The target is a nuclear transport factor 2 family protein from Aurantimicrobium: MTDAGIQTLLDDYFELMHSQDMSLFDKVFHKDSNLYSSENDEIVIRPRDFYREQMEARTSPQDLGNVRRDKVLLVDQISPEVALAKVQLEMFGGVMQDYLSLLRVDGSWFVISKLYKQVGKSE

The starting minibinder is: GEEPILWEDLSEEEQEEIVRKAREVLEESDSVPLYEIIATVEGLKEGRVDLEVFYNFALFYYRKILRGSEAMRELAEFAEEVLERLRRRQ

All structures and effects on binding described here are computed, not measured.

With the starting binder as the reference, do D to W at position 30, E to Q at 36 and T to M at 40 tighten or loosen the modelled complex?

They loosen it, so the reference stays. The binder gives up salt bridges to the target's K121 and R58 and sits differently. Its Q36 hydrogen-bonds to target Q54, and M40 lies against target R58 and T59, apparently too little to replace two charge pairs.

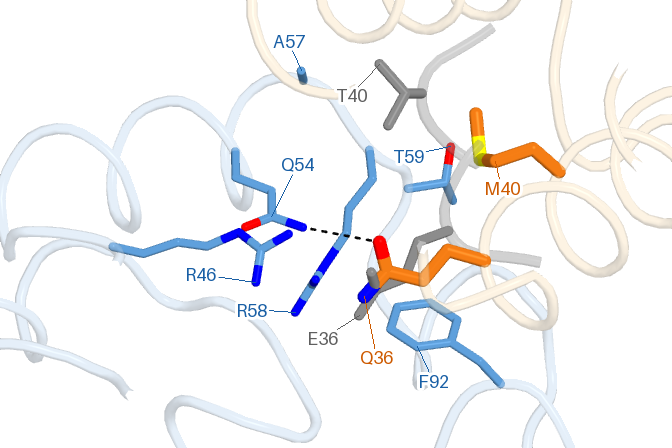
E to Q at 36 and T to M at 40, old side chains gray and new orange, with target residues including Q54, R58 and T59 in blue. Here and below, any dashes link polar atoms that lie close in one sampled model; the text goes by what most predictions agree on, which may be fewer bonds.

Is D to L at position 30 with F to Y at 57 a predicted gain, loss or neutral change for binding?

A predicted loss. Binder Y57 adds hydrogen bonds to the backbone of target E53 and Q54, and contacts around target T59 rearrange. L30 touches target K121 but cannot pair with its charge, which may be the cost.

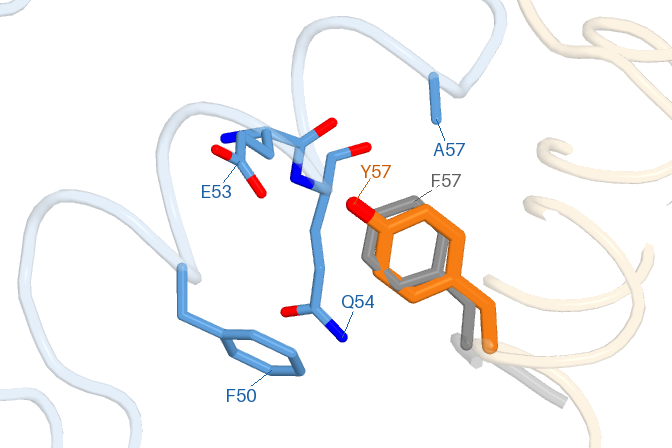
F to Y at 57, with target F50, E53, Q54 and A57.

Is predicted binding stronger or weaker with E to R at position 36 and K to L at 64?

Weaker. Binder L64 still touches target V44, but R36 puts a positive charge beside target R58, where there was a salt bridge. Repulsion is the likely problem.

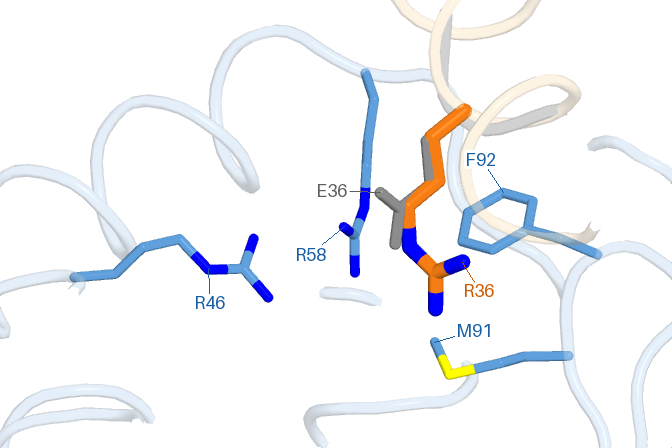
E to R at 36, with target R46, R58 and F92.

After V to I at position 49, F to L at 57 and I to M at 65, how well is the design expected to bind?

About as well as the reference, which stays. Binder I49 still meets target A57, while the smaller L57 keeps target F50 but loses E53, Q54 and A57. New contacts may compensate: M65 reaches target R46, and binder Y61 hydrogen-bonds to target Q54.

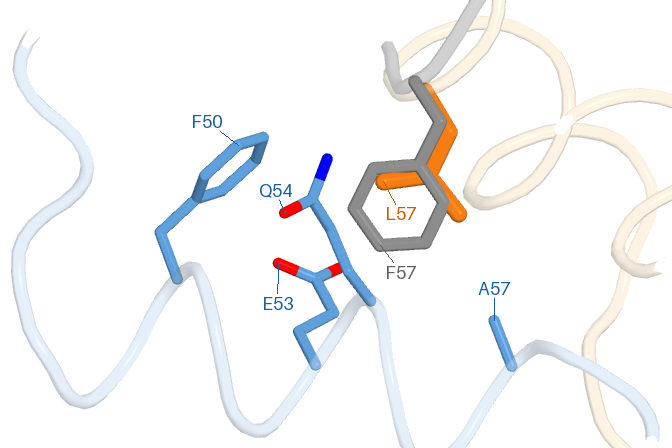
F to L at 57, with target F50, E53, Q54 and A57.

What would you expect Y to E at position 35, E to H at 36 and F to R at 60 to do to binding?

They are predicted to weaken it greatly, leaving no reliable placement to inspect. Plausibly, losing aromatic rings against target F92 and F50, along with the salt bridge to R58, removes too much support.

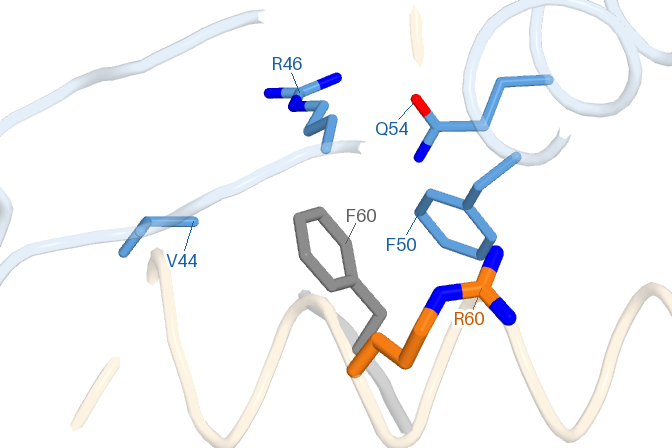
F to R at 60, laid onto the reference pose, with target V44, R46 and F50.

Do P to L at position 33 and G to N at 43 tighten or loosen the modelled complex?

They loosen it greatly, and no convincing arrangement emerges. Binder P33 only grazes target Q118 in the reference, as G43 does target A57 and T59, so lost contacts explain little. Larger side chains may not fit comfortably.

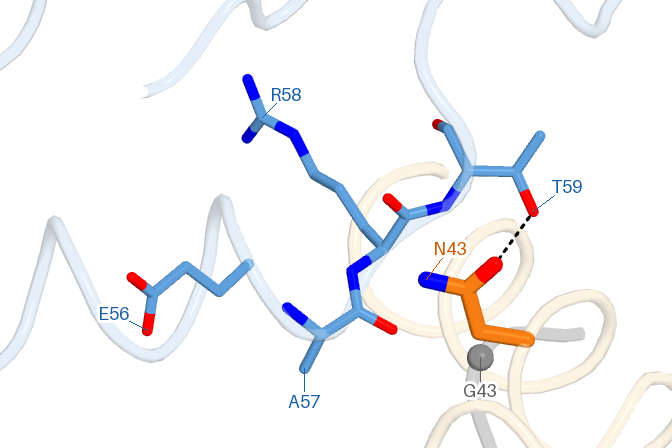
G to N at 43, with target A57, R58 and T59.

Do E to D at position 36, A to S at 39 and F to V at 60 amount to a gain, a loss or neither?

A large predicted loss, with the binder's position uncertain. The shorter acid may struggle to reach target R58, serine adds polarity at a close contact, and valine probably covers less of target V44, R46 and F50.

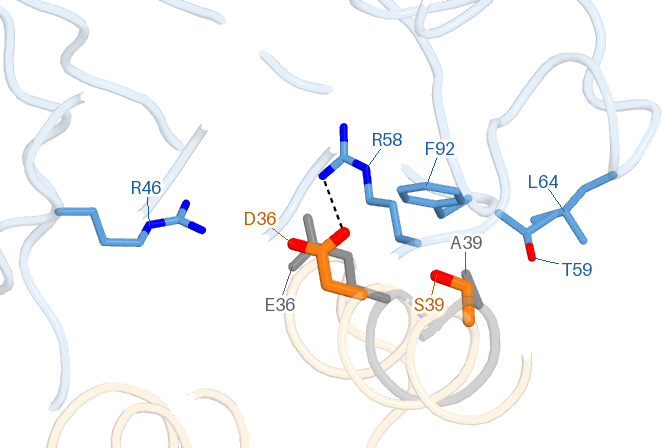
A to S at 39 and E to D at 36, with target R58, T59 and F92.

Which word fits predicted binding after V to Y at position 32, G to V at 43 and I to Y at 65: stronger or weaker?

Weaker by far, with no dependable model of the complex. All three mutations add bulk. Binder V32 nestles among target F92, G94, M96 and Q118 in the reference, so crowding there is one possibility.

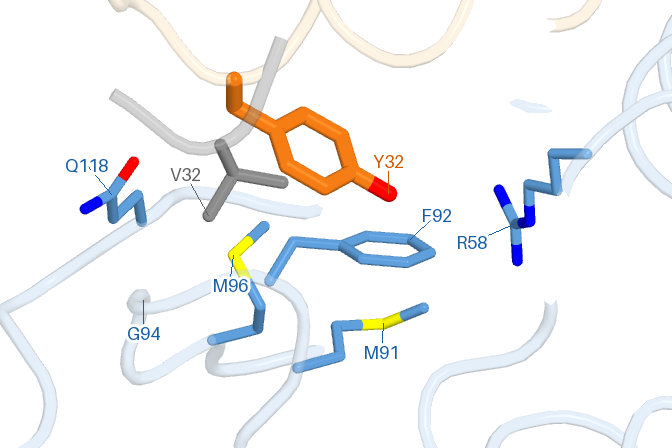
V to Y at 32, with target F92, G94, M96 and Q118.

After I to V at position 37 and F to W at 60, how well is the design expected to bind?

Far better, and it becomes the reference. Binder W60 meets the same target V44, R46 and F50, and its larger ring probably covers them more fully. Position 37 makes no lasting contact before or after, though it may contribute indirectly. Binder E36 gains a salt bridge to target R46, and E46 replaces R48 in hydrogen-bonding to target T59.

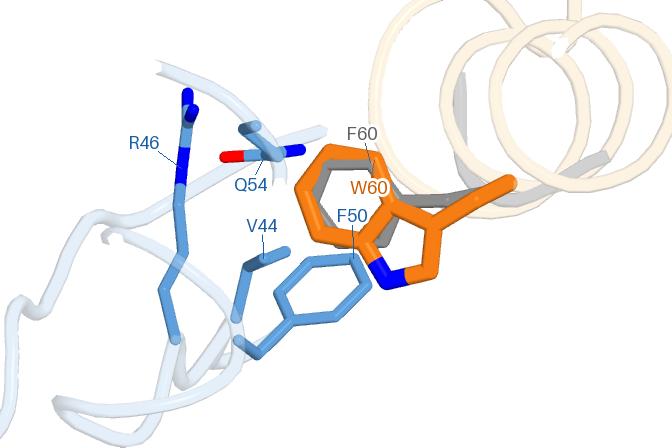
F to W at 60, with target V44, R46 and F50.

What would you expect from R to K at position 48, W to F at 60 and R to P at 67?

Weaker predicted binding. The ring at 60 shrinks, and proline removes the salt bridge to target E42. These losses seem to outweigh new contacts from binder K48 to target R58 and from I65 to target N40 and V44.

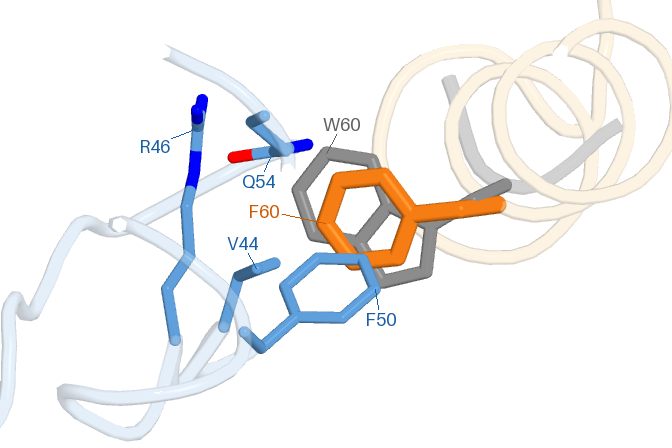
W to F at 60, with target V44, R46 and F50.

Do D to W at position 30, V to Q at 32 and Y to I at 35 tighten or loosen the modelled complex?

They loosen it. Binder Q32 and I35 keep their predecessors' partners, while W30 spreads over target G93, Q118 and K121 without the salt bridge. Added surface may be a poor substitute for that charge pair.

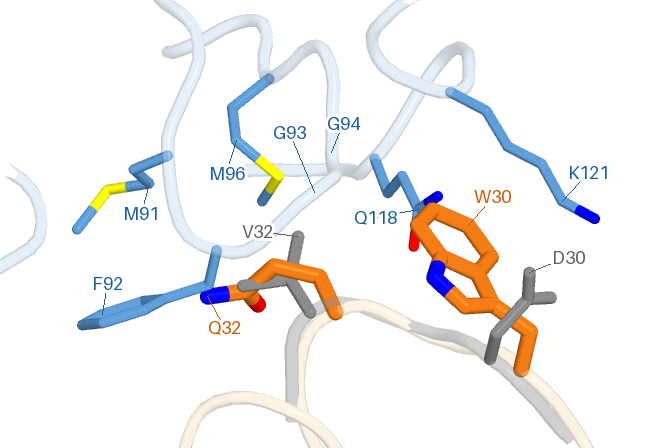
V to Q at 32 and D to W at 30, with target F92, Q118 and K121.

Is S to E at position 31 with R to K at 48 a predicted gain, loss or neutral change?

Neutral, and neither mutation is kept. Either residue at 31 only brushes target Q118. Binder K48 keeps the positive charge and touches target R58 as well as A57, while V32 loses contact with target G94.

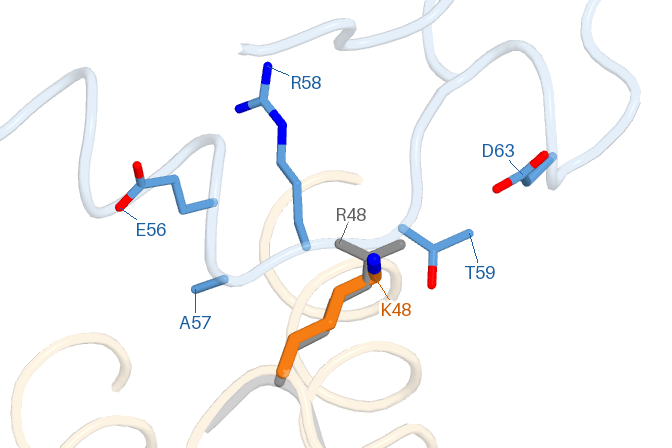
R to K at 48, with target A57, R58 and T59.

Is predicted binding stronger or weaker with Y to F at position 35 and R to K at 48?

Neither; it is about equal, and the reference stays. Binder F35 rests on target F92 as tyrosine does, suggesting that the hydroxyl is dispensable. K48 again reaches target R58 without evident benefit.

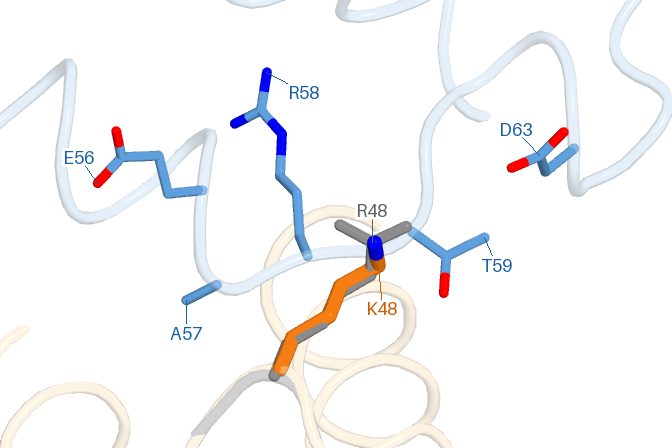
R to K at 48, with target A57, R58 and T59.

After L to Y at position 34, R to K at 48 and V to K at 53, how well is the design expected to bind?

Better, and all three mutations enter the reference. Binder K48 adds target R58, I65 adds target V44, and E36 loses its salt bridge to target R46. These contacts do not readily explain the gain. Since earlier K48 designs show no improvement, positions 34 and 53 may help indirectly, although neither steadily touches the target.

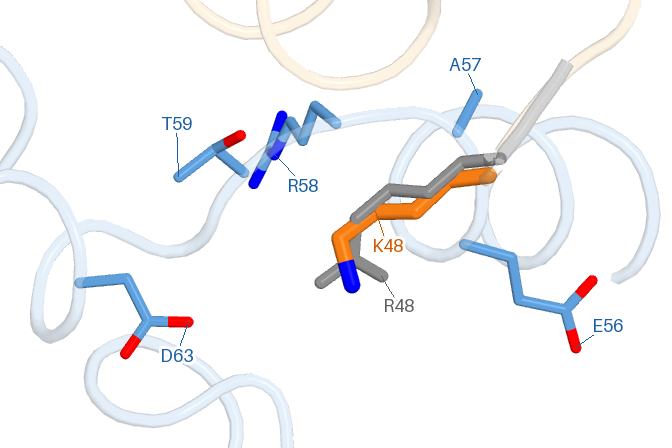
R to K at 48, with target A57, R58 and T59.

What would you expect K to I at position 48 and V to Y at 49 to do to binding?

They are predicted to weaken it greatly. Binder K48 lies along target A57 and R58, whereas the shorter, branched I48 only skims target E56 and A57. Y49 still meets target A57, but its bulk may strain the binder's loop.

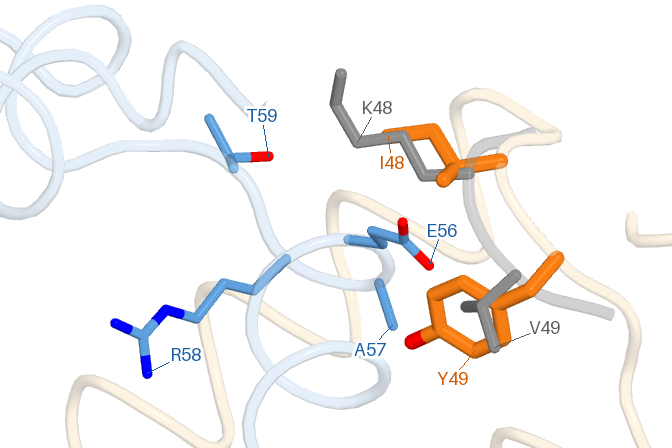
K to I at 48 and V to Y at 49, with target E56, A57 and R58.

Do Y to N at position 35, W to F at 60 and I to P at 65 tighten or loosen the modelled complex?

They loosen it greatly, and the binder shifts. Its N35 trades packing against target F92 for a hydrogen bond to Q118. F60 leaves target V44 and R46 for E53, Q54 and A57, keeping F50. Binder P65 loses target E39 and V44 and may disturb its own helix.

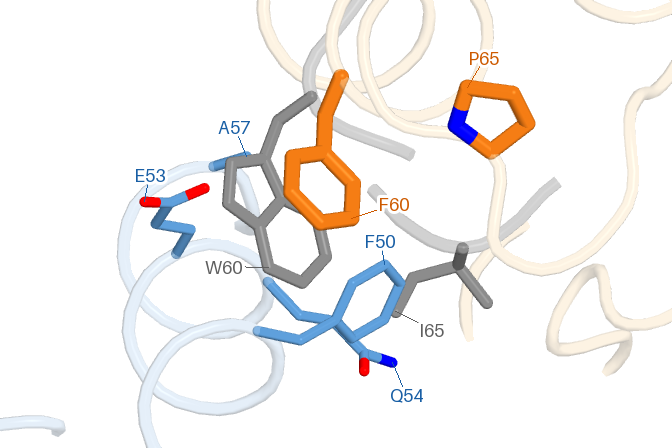
W to F at 60 and I to P at 65, with the old binder laid onto the new pose beside target F50, E53, Q54 and A57.

Is D to E at position 30 with G to N at 43 a gain, a loss or neutral?

A large predicted loss. Despite keeping its charge, binder E30 loses target K121. N43 hydrogen-bonds to target A57 and T59, but binder K48 and E46 lose their respective contacts with those residues. Asparagine seems to gain its contacts at its neighbours' expense.

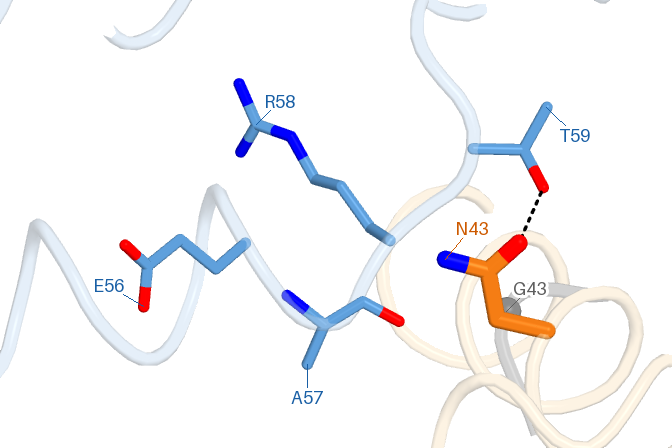
G to N at 43, with target A57, R58 and T59.

Is predicted binding stronger or weaker with E to H at position 46, K to N at 48 and W to F at 60?

Weaker. Binder H46 loses the hydrogen bond to target T59, N48 no longer reaches target R58, and F60 offers the same partners a smaller ring. Any of these could contribute.

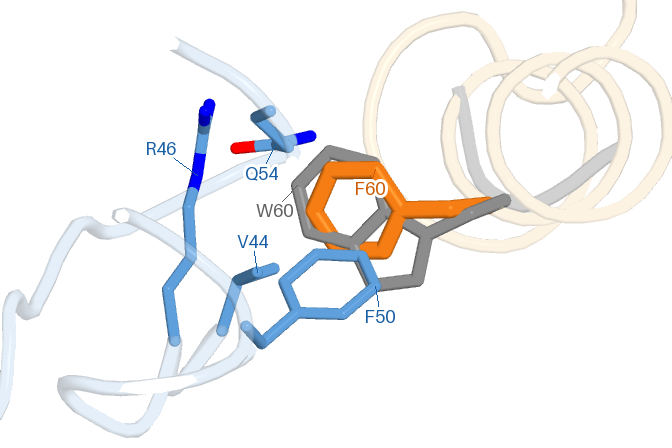
W to F at 60, with target V44, R46 and F50.

After L to R at position 6, F to A at 57 and W to F at 60, how well is the design expected to bind?

Far less well. Position 6 has no lasting target contact either way. Alanine at 57 abandons target F50, E53, Q54 and A57, while F60 keeps its partners with less surface. Shrinking both side chains around target F50 is the likely cause.

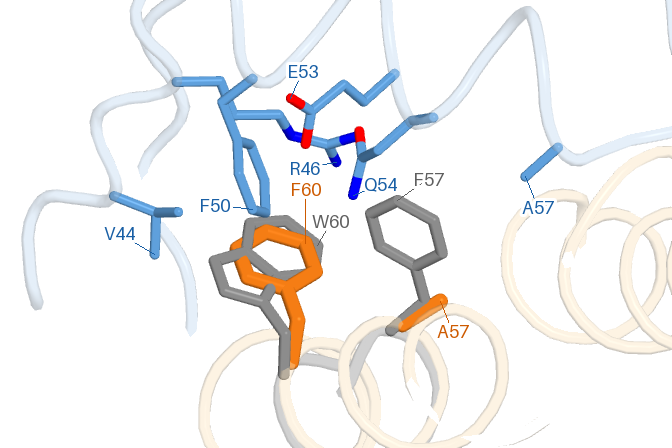
W to F at 60 and F to A at 57, with target V44, R46, F50 and Q54.

The best design overall, predicted to bind far better than the start, carries L to Y at position 34, I to V at 37, R to K at 48, V to K at 53 and F to W at 60: GEEPILWEDLSEEEQEEIVRKAREVLEESDSVPYYEVIATVEGLKEGKVDLEKFYNFALWYYRKILRGSEAMRELAEFAEEVLERLRRRQ

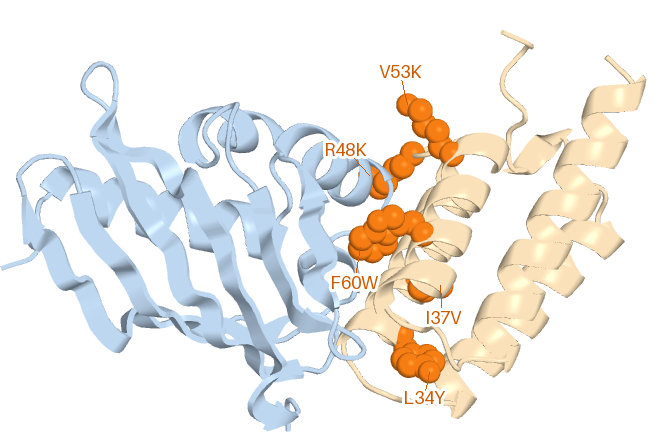
The final complex, with the target pale blue, the binder pale orange and side chains that differ from the start as orange spheres.

The predictions favor large aromatic side chains around target F50: tryptophan at binder position 60 and phenylalanine at 57, although leucine there is tolerated alongside other mutations. Around target F92, they favor a compact V32, whose backbone hydrogen-bonds to target Q118, and either tyrosine or phenylalanine at 35. They also favor keeping three charge pairs: binder D30 with target K121, E36 with target R58, and R67 with target E42.

Along target A57 to T59, the preferred binder has small residues at 39 and 43, a hydrogen-bonding glutamate at 46, and lysine or arginine at 48. Because the mutations come in groups, these individual preferences remain inferences. On that basis, the predictions argue against positive charge beside target R58, replacing binder D30 or G43, and trading the interface's aromatic rings for small or polar side chains.